Q: What chemical problem does this site on the SH3b domain-containing protein from Microbacterium pose?

A: An antibody Fv has to cover a helical surface that mixes nonpolar and aromatic side chains with amides and charges, along with the neighbouring loops. Covering nonpolar surface is generally favourable, but burying polar groups without partners is costly. All structures and binding effects here are model predictions, not experimental findings.

Q: These are the sequences, with each chain numbered sequentially.

Target: MVPSVPDATTVDPAYQLQANLVVTAYKICTGLNGYRTKLGALPESLTVSDDGRISGPGGTLSVVLPAYMRISYVPNAPDGTAYVTVADSESGMAMSCVKSGEQGWIANN

Starting Fv: VH: EVQLVESGGGLVQPGGSLRLSCAASGFTFSDYQMHWVRQAPGKGLEWVASIFPPISLISYADSVKGRFTISADTSKNTAYLQMNSLRAEDTAVYYCARDDSFKFDYWGQGTLVTVSS VL: DIQMTQSPSSLSASVGDRVTITCRASQSISSGLAWYQQKPGKAPKLLIYSASFLQSGVPSRFSGSRSGTDFTLTISSLQPEDFATYYCQQTWSNPLTFGQGTKVEIK

Modelled complex:
Amino acid sequence: MVPSVPDATTVDPAYQLQANLVVTAYKICTGLNGYRTKLGALPESLTVSDDGRISGPGGTLSVVLPAYMRISYVPNAPDGTAYVTVADSESGMAMSCVKSGEQGWIANN
Amino acid sequence: EVQLVESGGGLVQPGGSLRLSCAASGFTFSDYQMHWVRQAPGKGLEWVASIFPPISLISYADSVKGRFTISADTSKNTAYLQMNSLRAEDTAVYYCARDDSFKFDYWGQGTLVTVSS
Amino acid sequence: DIQMTQSPSSLSASVGDRVTITCRASQSISSGLAWYQQKPGKAPKLLIYSASFLQSGVPSRFSGSRSGTDFTLTISSLQPEDFATYYCQQTWSNPLTFGQGTKVEIK
Repeated sequence: MVPSVPDATTVDPAYQLQANLVVTAYKICTGLNGYRTKLGALPESLTVSDDGRISGPGGTLSVVLPAYMRISYVPNAPDGTAYVTVADSESGMAMSCVKSGEQGWIANN
Repeated sequence: EVQLVESGGGLVQPGGSLRLSCAASGFTFSDYQMHWVRQAPGKGLEWVASIFPPISLISYADSVKGRFTISADTSKNTAYLQMNSLRAEDTAVYYCARDDSFKFDYWGQGTLVTVSS
Repeated sequence: DIQMTQSPSSLSASVGDRVTITCRASQSISSGLAWYQQKPGKAPKLLIYSASFLQSGVPSRFSGSRSGTDFTLTISSLQPEDFATYYCQQTWSNPLTFGQGTKVEIK
């Protein structure tokens, strides 16, 4: 279960243990939003270079993926949504974001 | 050119308060986590606090919880550390550091906080 | 909390020596480990991130490796500018923690 966005003064203990995962997922999802805004569509695919840069056909996101994390990107799910899942490669802990139609990115478990 | 400049250190009595500032330039401040790390004289590094400003994601070391407050003003590209109820063991050089994909790639020069009677 | 046990606490070495410094994590941290160099009166400088990746501008004589929860920083041929204190840091989960440091001194 992905916790709600924390307030400015405190952090839920679940966020504190996995702050790196939350920050990475946020950056990827906002970067995809920026890509869509600039180019008119989400990328068909994403590639990750050896140094962690994340690119689609029309350009590179500003975020760098740490070596121990992986992403999974589904640009066109059957329900009309797009999914990005960010996971630690060894523990399997993950966080995802979802874009559905006109809705912005929503963090999910 | 990325720069981080700490300020606000000084001499303070136990129980007192200080506010440290970390002025950032040369990068988009809201894209990065910012951290405070301290180093007592002749000792090693101790992480103190972090913030990711866009969602106000904040963490503290147990040694400072309830006494220190990290914050940021993205319009000024500045992070802050409000230190209350200071103790002798808080005496240290306080660094701010930028976190780029879980590595502290840029650090400021540090500001000295001395807590002494 | 994750404790980082760094060894040795200090060592003496000559220019040209191969130097090895180790850190052990008290639990799995994946590859979430960074190495820093610090000279007196200066802020730390990042050397290695994600256990084994060399930061831009860092000489190739520095390398990092991982075996389970054991991490190693190696300087293949020590240079005069490498006399400093070295710290490991786990970057996997909060609270972030550093090893106690290894001082590398001139023999």

How does the Fv sit?

A: CDR-H2 lies against the target's helical Ala19, Val22, Val23, Tyr26 and Lys27. CDR-H3 and CDR-L3 meet at target Asn20, and VL also reaches the loops carrying Ala67, Tyr68 and Glu90. This design is the initial reference, and each mutant is built on the reference of the moment.

Q: Is VH S56I likely to strengthen binding?

A: No, it is probably neutral. Ser56 in CDR-H2 only grazes target Ala8, and isoleucine does the same. The extra nonpolar bulk apparently finds little to cover, so the reference stands.

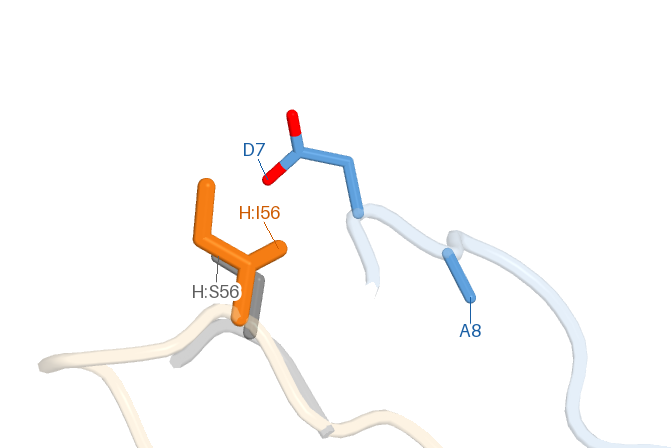
VH S56I beside target Asp7 and Ala8, with the old side chain gray, the new one orange and target residues blue. Each close-up shows one of several predicted models, with close polar atoms joined by dashes; the description keeps to bonds found in a majority of the models.

Q: If VH P54G and VL S50M were the only differences from the reference, would binding remain the same?

A: No, it is predicted to decrease. VH Pro54 rests against target Tyr26, while VL Ser50 in CDR-L2 skims target Ala67 and Tyr68. Glycine removes a ring and loosens the backbone, and methionine needs more room than serine. Either could be responsible, and the mutant has no reliable pose to inspect. Neither is kept.

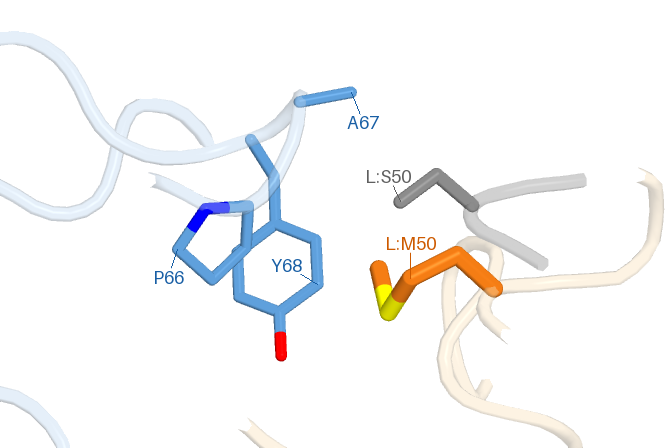
VL S50M near target Pro66, Ala67 and Tyr68.

Q: True or false: VH S59T would cost the binder some of its binding.

A: False; predicted binding is retained. Ser59 in CDR-H2 only brushes target Gln16, whereas threonine, with its added methyl, packs against it. Elsewhere, VH Phe102 loses contact with target Met69. With no net gain, serine stays.

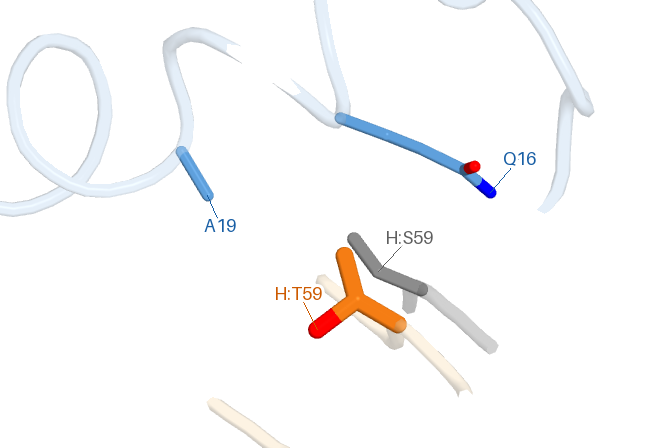
VH S59T with target Gln16 and Ala19.

Q: How's binding affected by VH I55H together with VL S30H?

A: Very negatively, in the prediction. VH Ile55 lies against target Val5 and Tyr26, and VL Ser30 in CDR-L1 hydrogen-bonds to target Asp88 and touches Glu90. A polar imidazole may suit the first patch poorly or crowd the second. The mutant's placement is too uncertain to tell, and both are discarded.

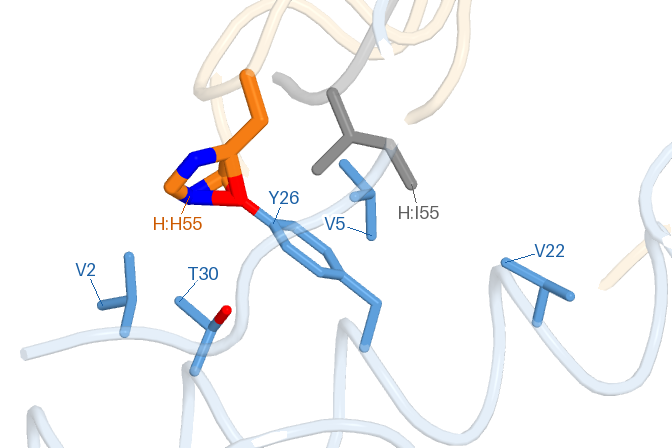
VH I55H among target Val2, Val5, Val22, Tyr26 and Thr30.

Q: Claim: the mutant with VH S56K and VH L57T binds about as well as the reference. True or false?

A: False; it is expected to bind worse. Lys56 stays peripheral, just reaching target Pro6 and Ala8. Leu57 covers target Ala19 and Val22, but threonine gives these up to touch and hydrogen-bond with target Tyr15. Lost nonpolar packing is a plausible cause, although the lysine may contribute. The reference is unchanged.

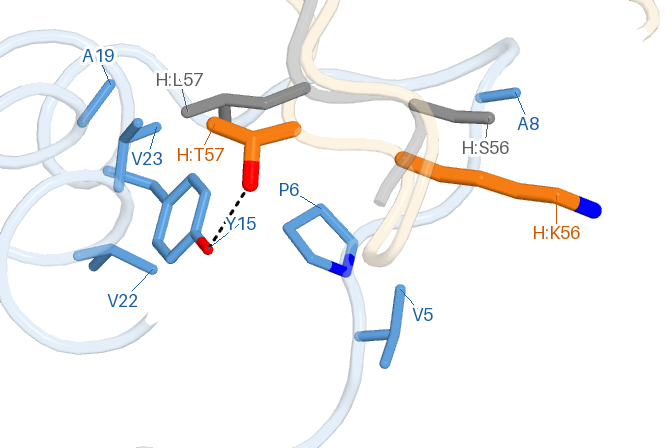
VH L57T and S56K with target Val5, Pro6, Ala8, Tyr15, Ala19, Val22 and Val23.

Q: Is VH I55W with VL T91S likely to strengthen binding?

A: No, it probably weakens it, and no dependable pose emerges. Tryptophan is nonpolar but may be too bulky for the place Ile55 fills by target Val5 and Tyr26. VL Thr91 in CDR-L3 bonds to target Asn20 through its backbone, which serine could also do, though the lost methyl might matter. The effects cannot be separated, and neither substitution is kept.

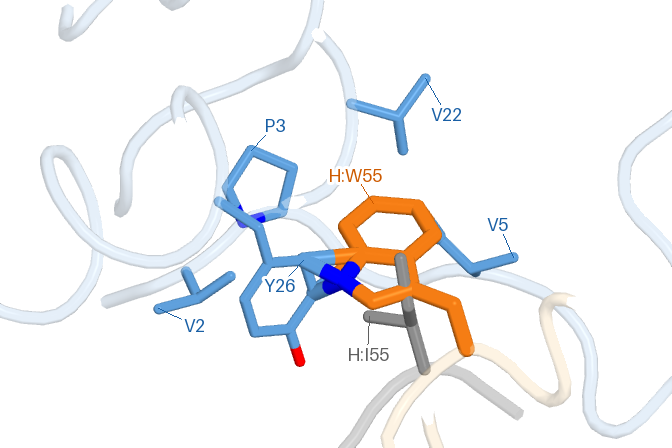
VH I55W among target Val2, Pro3, Val5, Val22 and Tyr26.

Q: If VL S30A were the only difference from the reference, would binding remain the same?

A: Yes, predicted binding is about the same. Alanine loses the hydrogen bond to target Asp88 but sits against Tyr68 and Glu90. VL Trp92 gains contact with target Glu90, while the salt bridge from VL Arg66 to Glu90 and the contact of VH Phe102 with target Met69 disappear. The serine hydroxyl seems dispensable here, but with nothing gained, Ser30 stays.

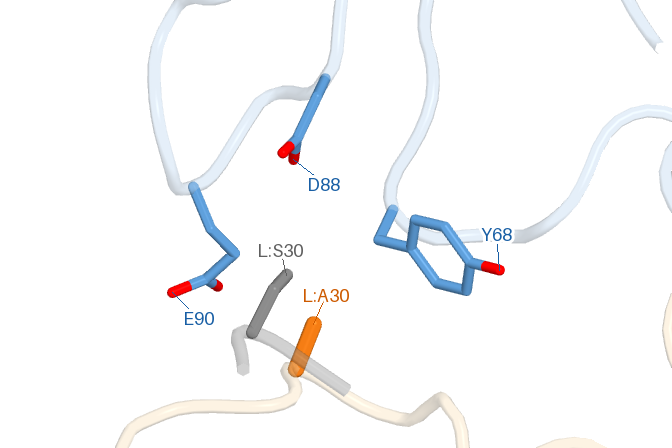
VL S30A with target Tyr68, Asp88 and Glu90.

Q: True or false: VL W92Y would cost the binder some of its binding.

A: False; it is predicted to gain binding. Like tryptophan, tyrosine at this CDR-L3 position contacts target Tyr68 and makes a backbone hydrogen bond to Asn20. It also packs against target Asp88 and Glu90 and hydrogen-bonds to Asp88. The smaller ring may fit this acidic edge better, even though the VL Arg66 salt bridge and VH Phe102's contact with target Met69 are lost. This mutant becomes the reference.

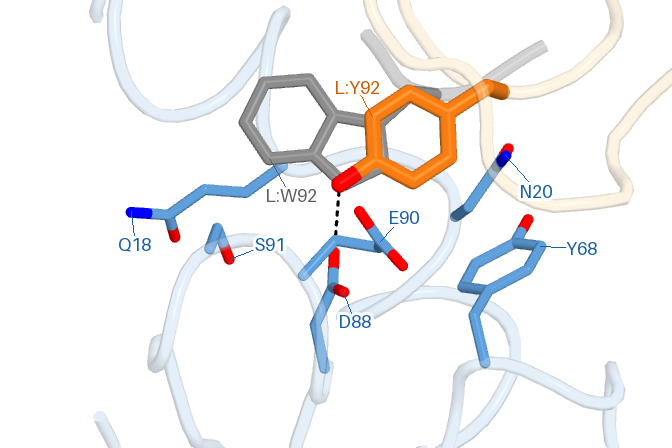
VL W92Y with target Gln18, Asn20, Tyr68, Asp88, Glu90 and Ser91.

Q: How's binding affected by VL S31D plus VL T91H?

A: Positively, according to the prediction. Ser31 in CDR-L1 now only skims target Ala67 and Tyr68, and aspartate skims just Ala67. His91 keeps threonine's backbone hydrogen bond to target Asn20. These contacts do not explain the gain, and neither substitution can be credited alone. Both enter the reference.

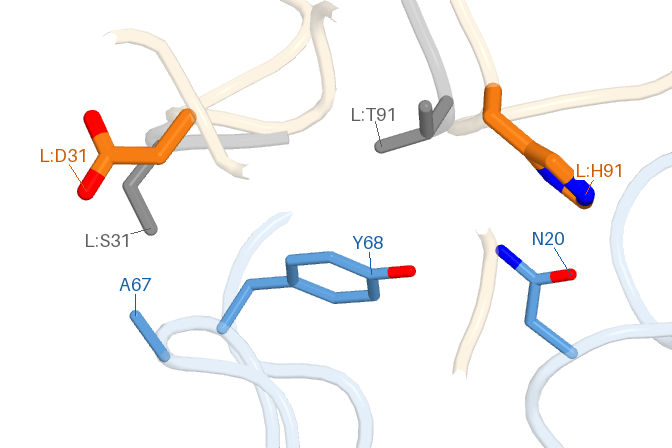
VL T91H and S31D with target Asn20, Ala67 and Tyr68.

Q: Claim: the VH F52V mutant and the reference bind about equally. True or false?

A: False; the mutant is predicted to bind far worse. Phe52 in CDR-H2 spans target Val23, Tyr26 and Lys27, but valine reaches only Val23. The pose shifts, with VH Gln33 leaving target Val23 and VH Leu57 leaving Val22, while VH Ser101 gains packing and a hydrogen bond at target Val64. The broad ring appears to seat the Fv on the helix, and it stays.

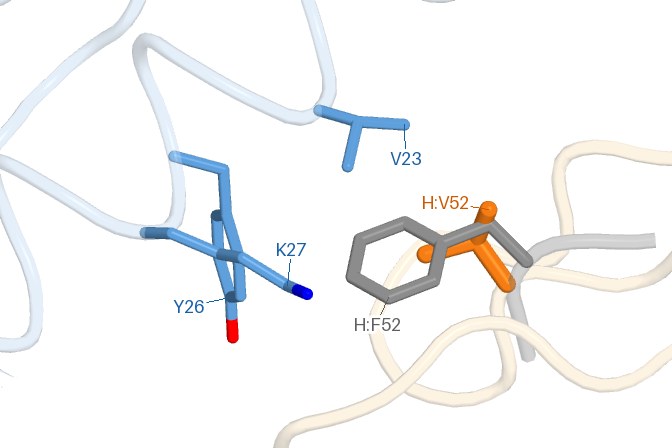
VH F52V against target Val23, Tyr26 and Lys27.

Q: Is VH Q33E with VH F104L likely to strengthen binding?

A: No, the pair is probably neutral. Glutamate in CDR-H1 has nearly glutamine's shape, which may be why it still rests on target Val23. Position 104 in CDR-H3 makes no persistent target contact with either side chain. VH Phe102 adds a contact with target Val23, but the reference stands.

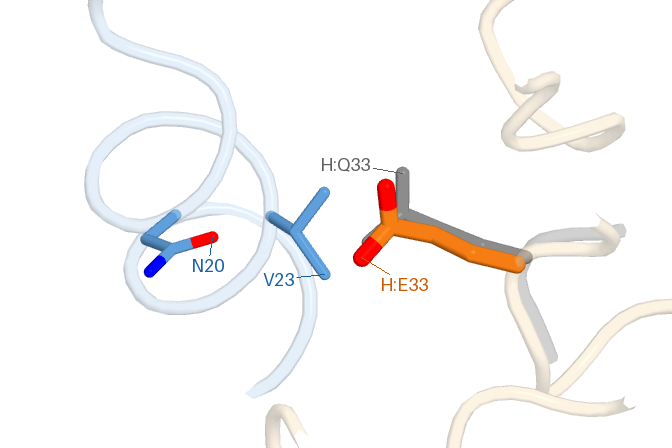
VH Q33E with target Asn20 and Val23.

Q: If VH L57R were the only difference from the reference, would binding remain the same?

A: No, it is expected to decrease sharply. Arginine keeps target Ala19, reaches Ala8 and hydrogen-bonds to the backbone of Tyr15 and Gln16, while VH Ser101 gains contact with target Val64. But arginine abandons target Val22, as threonine did. The likely lesson is that new hydrogen bonds do not repay the loss of leucine's nonpolar fit here. Leu57 stays.

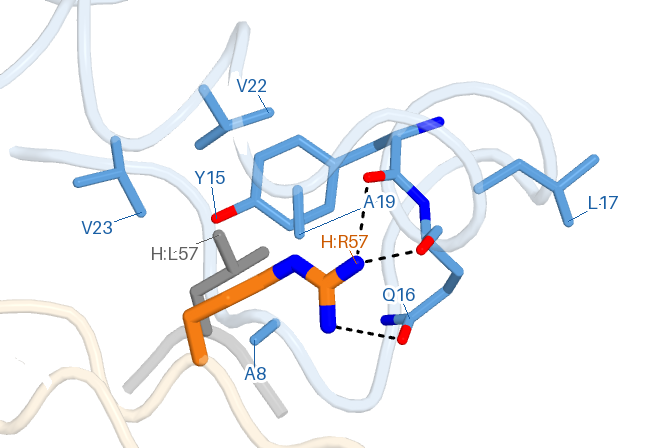
VH L57R with target Ala8, Tyr15, Gln16, Leu17, Ala19, Val22 and Val23.

Q: True or false: VL N94Q would cost the binder some of its binding.

A: False; modelled binding is retained. Asn94 in CDR-L3 lies against target Gln16, while the longer glutamine only grazes Gln16 and Ala19. Close packing of this amide apparently matters little, and the reference keeps asparagine.

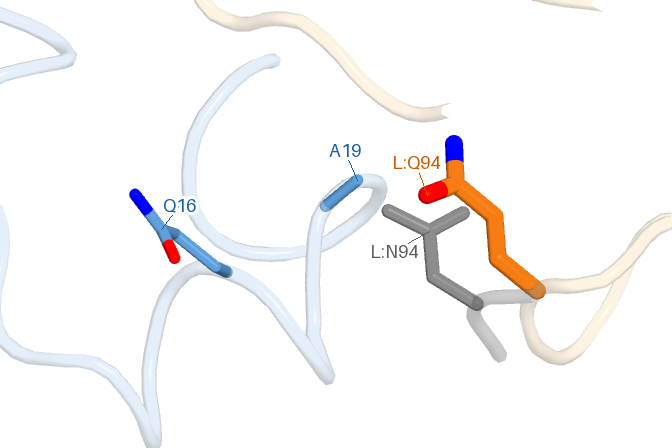
VL N94Q with target Gln16 and Ala19.

Q: How's binding affected by VL Y92L with VL S93K?

A: Positively, the prediction says. Leu92 keeps contact with target Tyr68 and Glu90 but loses tyrosine's packing and hydrogen bond at Asp88. Ser93 brushes target Leu17, and lysine brushes Leu17 and Gln18. Elsewhere, VL His91 gains a further hydrogen bond to target Asn20, VH Ser59 bonds to the backbone of target Gln16, and VH Phe102 picks up target Val23.

The pair may let the Fv settle better on the helix, though neither substitution is isolated. In this setting, position 92 seems to need neither a ring nor the Asp88 bond. Both join the reference.

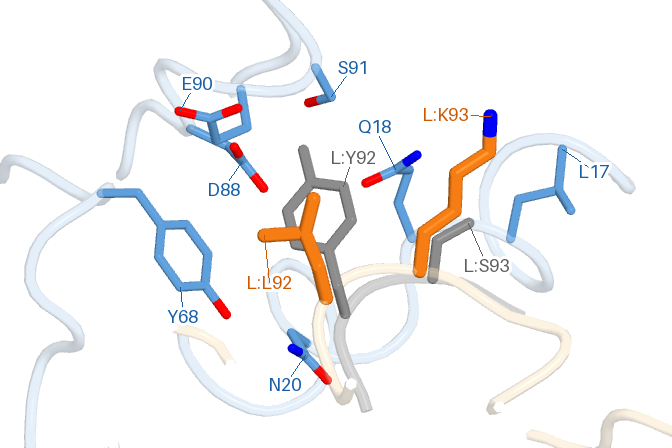
VL Y92L and S93K with target Leu17, Gln18, Asn20, Tyr68, Asp88, Glu90 and Ser91.

Q: Claim: the mutant with VL S30A and VL D31L binds about as well as the reference. True or false?

A: False; its predicted binding is far worse. Ala30 touches target Tyr68 and Glu90 just as serine does. Leu31 presses on target Ala67, which aspartate only skims. Further off, VH Ser59 loses its bond to target Gln16, VH Phe102 leaves target Val23, and VL Asn94 leaves target Leu17.

Since S30A alone is neutral in the starting design, suspicion falls on leucine, which may nudge the Fv off the helix. The background has changed, however, so this is an inference. Both are dropped.

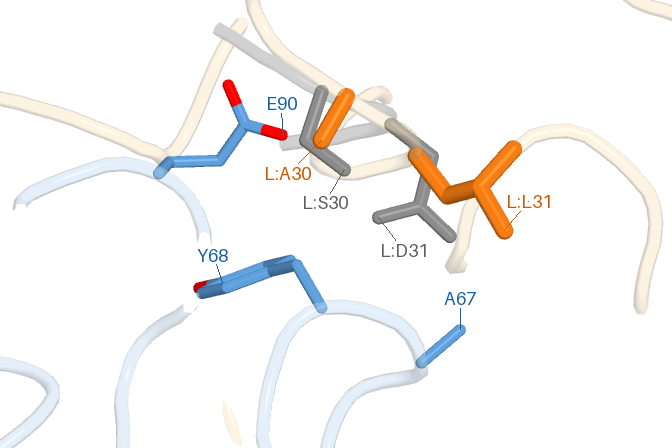
VL S30A and D31L with target Ala67, Tyr68 and Glu90.

Q: Is VH D31Y likely to strengthen binding?

A: No, it is probably neutral. Tyrosine at this CDR-H1 position preserves the backbone hydrogen bond to target Lys27. It adds packing on target Lys27 and Ser62, plus hydrogen bonds to Ser62 and the backbone of Val63. Perhaps these merely replace interactions with water; the contacts alone do not explain the flat result. VH keeps Asp31.

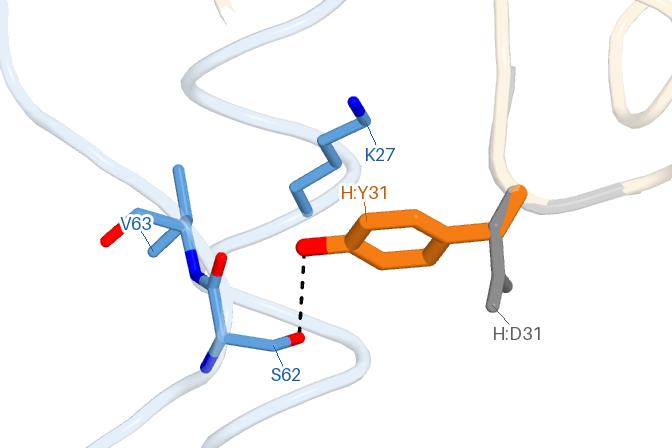
VH D31Y with target Lys27, Ser62 and Val63.

Q: If VH F102Q and VL D31Y were the only differences from the reference, would binding remain the same?

A: No, a large decrease is predicted. VH Phe102 in CDR-H3 covers target Asn20, Val23 and Pro66, and glutamine lets go of Val23. VL Tyr31 packs against target Ala67, as leucine did. VH Ser101 gains a bond to the backbone of target Val64, and VL Phe53 meets target Asp51. Losing the nonpolar ring, adding bulk at VL 31, or both could be to blame. Neither is kept.

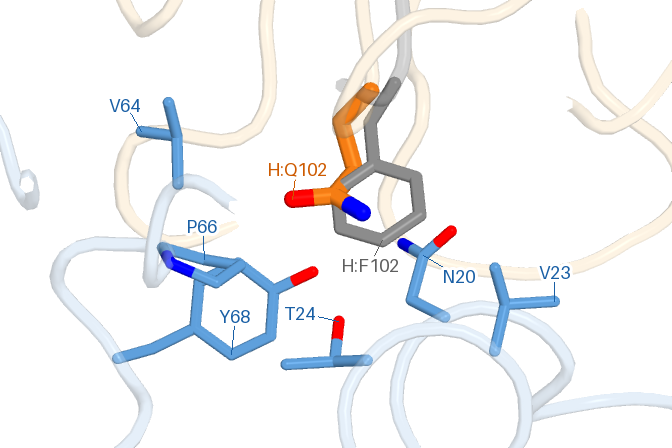
VH F102Q with target Asn20, Val23, Thr24, Val64, Pro66 and Tyr68.

Q: Which design is best overall?

A: The one carrying VL S31D, T91H, W92L and S93K, with VH unchanged. It is predicted to bind far better than the starting Fv, and its modelled interface is confident.

Final Fv: VH: EVQLVESGGGLVQPGGSLRLSCAASGFTFSDYQMHWVRQAPGKGLEWVASIFPPISLISYADSVKGRFTISADTSKNTAYLQMNSLRAEDTAVYYCARDDSFKFDYWGQGTLVTVSS VL: DIQMTQSPSSLSASVGDRVTITCRASQSISDGLAWYQQKPGKAPKLLIYSASFLQSGVPSRFSGSRSGTDFTLTISSLQPEDFATYYCQQHLKNPLTFGQGTKVEIK

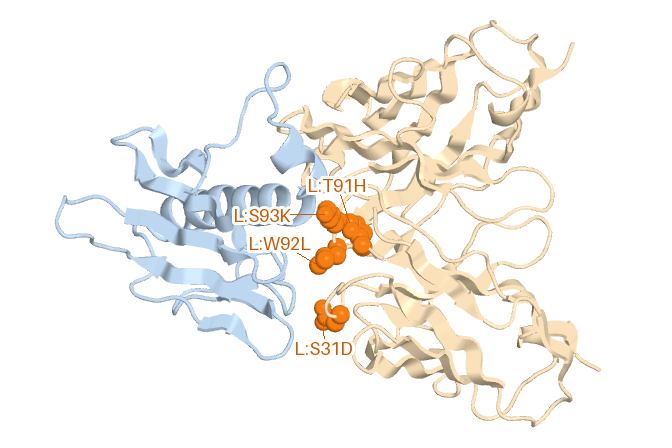
The whole final complex, with the target pale blue, the binder pale orange and side chains that differ from the start as orange spheres.

Q: What does this target want from a binder?

A: The predictions favor nonpolar cover for its helix, especially a broad ring at VH 52 over target Val23, Tyr26 and Lys27, and leucine at VH 57 over Ala19 and Val22. They also support keeping VH Pro54, Ile55 and Phe102, though these are changed only in paired mutants.

In VL, they favor the combination of Asp31, His91, Leu92 and Lys93. Histidine hydrogen-bonds to target Asn20 and leucine rests on Tyr68 and Glu90, while the roles of the two charged residues remain unclear.

They argue against shrinking VH 52, putting polar or charged side chains at VH 57 and, less certainly, adding hydrophobic bulk at VL 31. Extra contacts at VH 31 and 59 bring no predicted gain, so a new contact is no guarantee of improvement, particularly if it costs packing on the helix.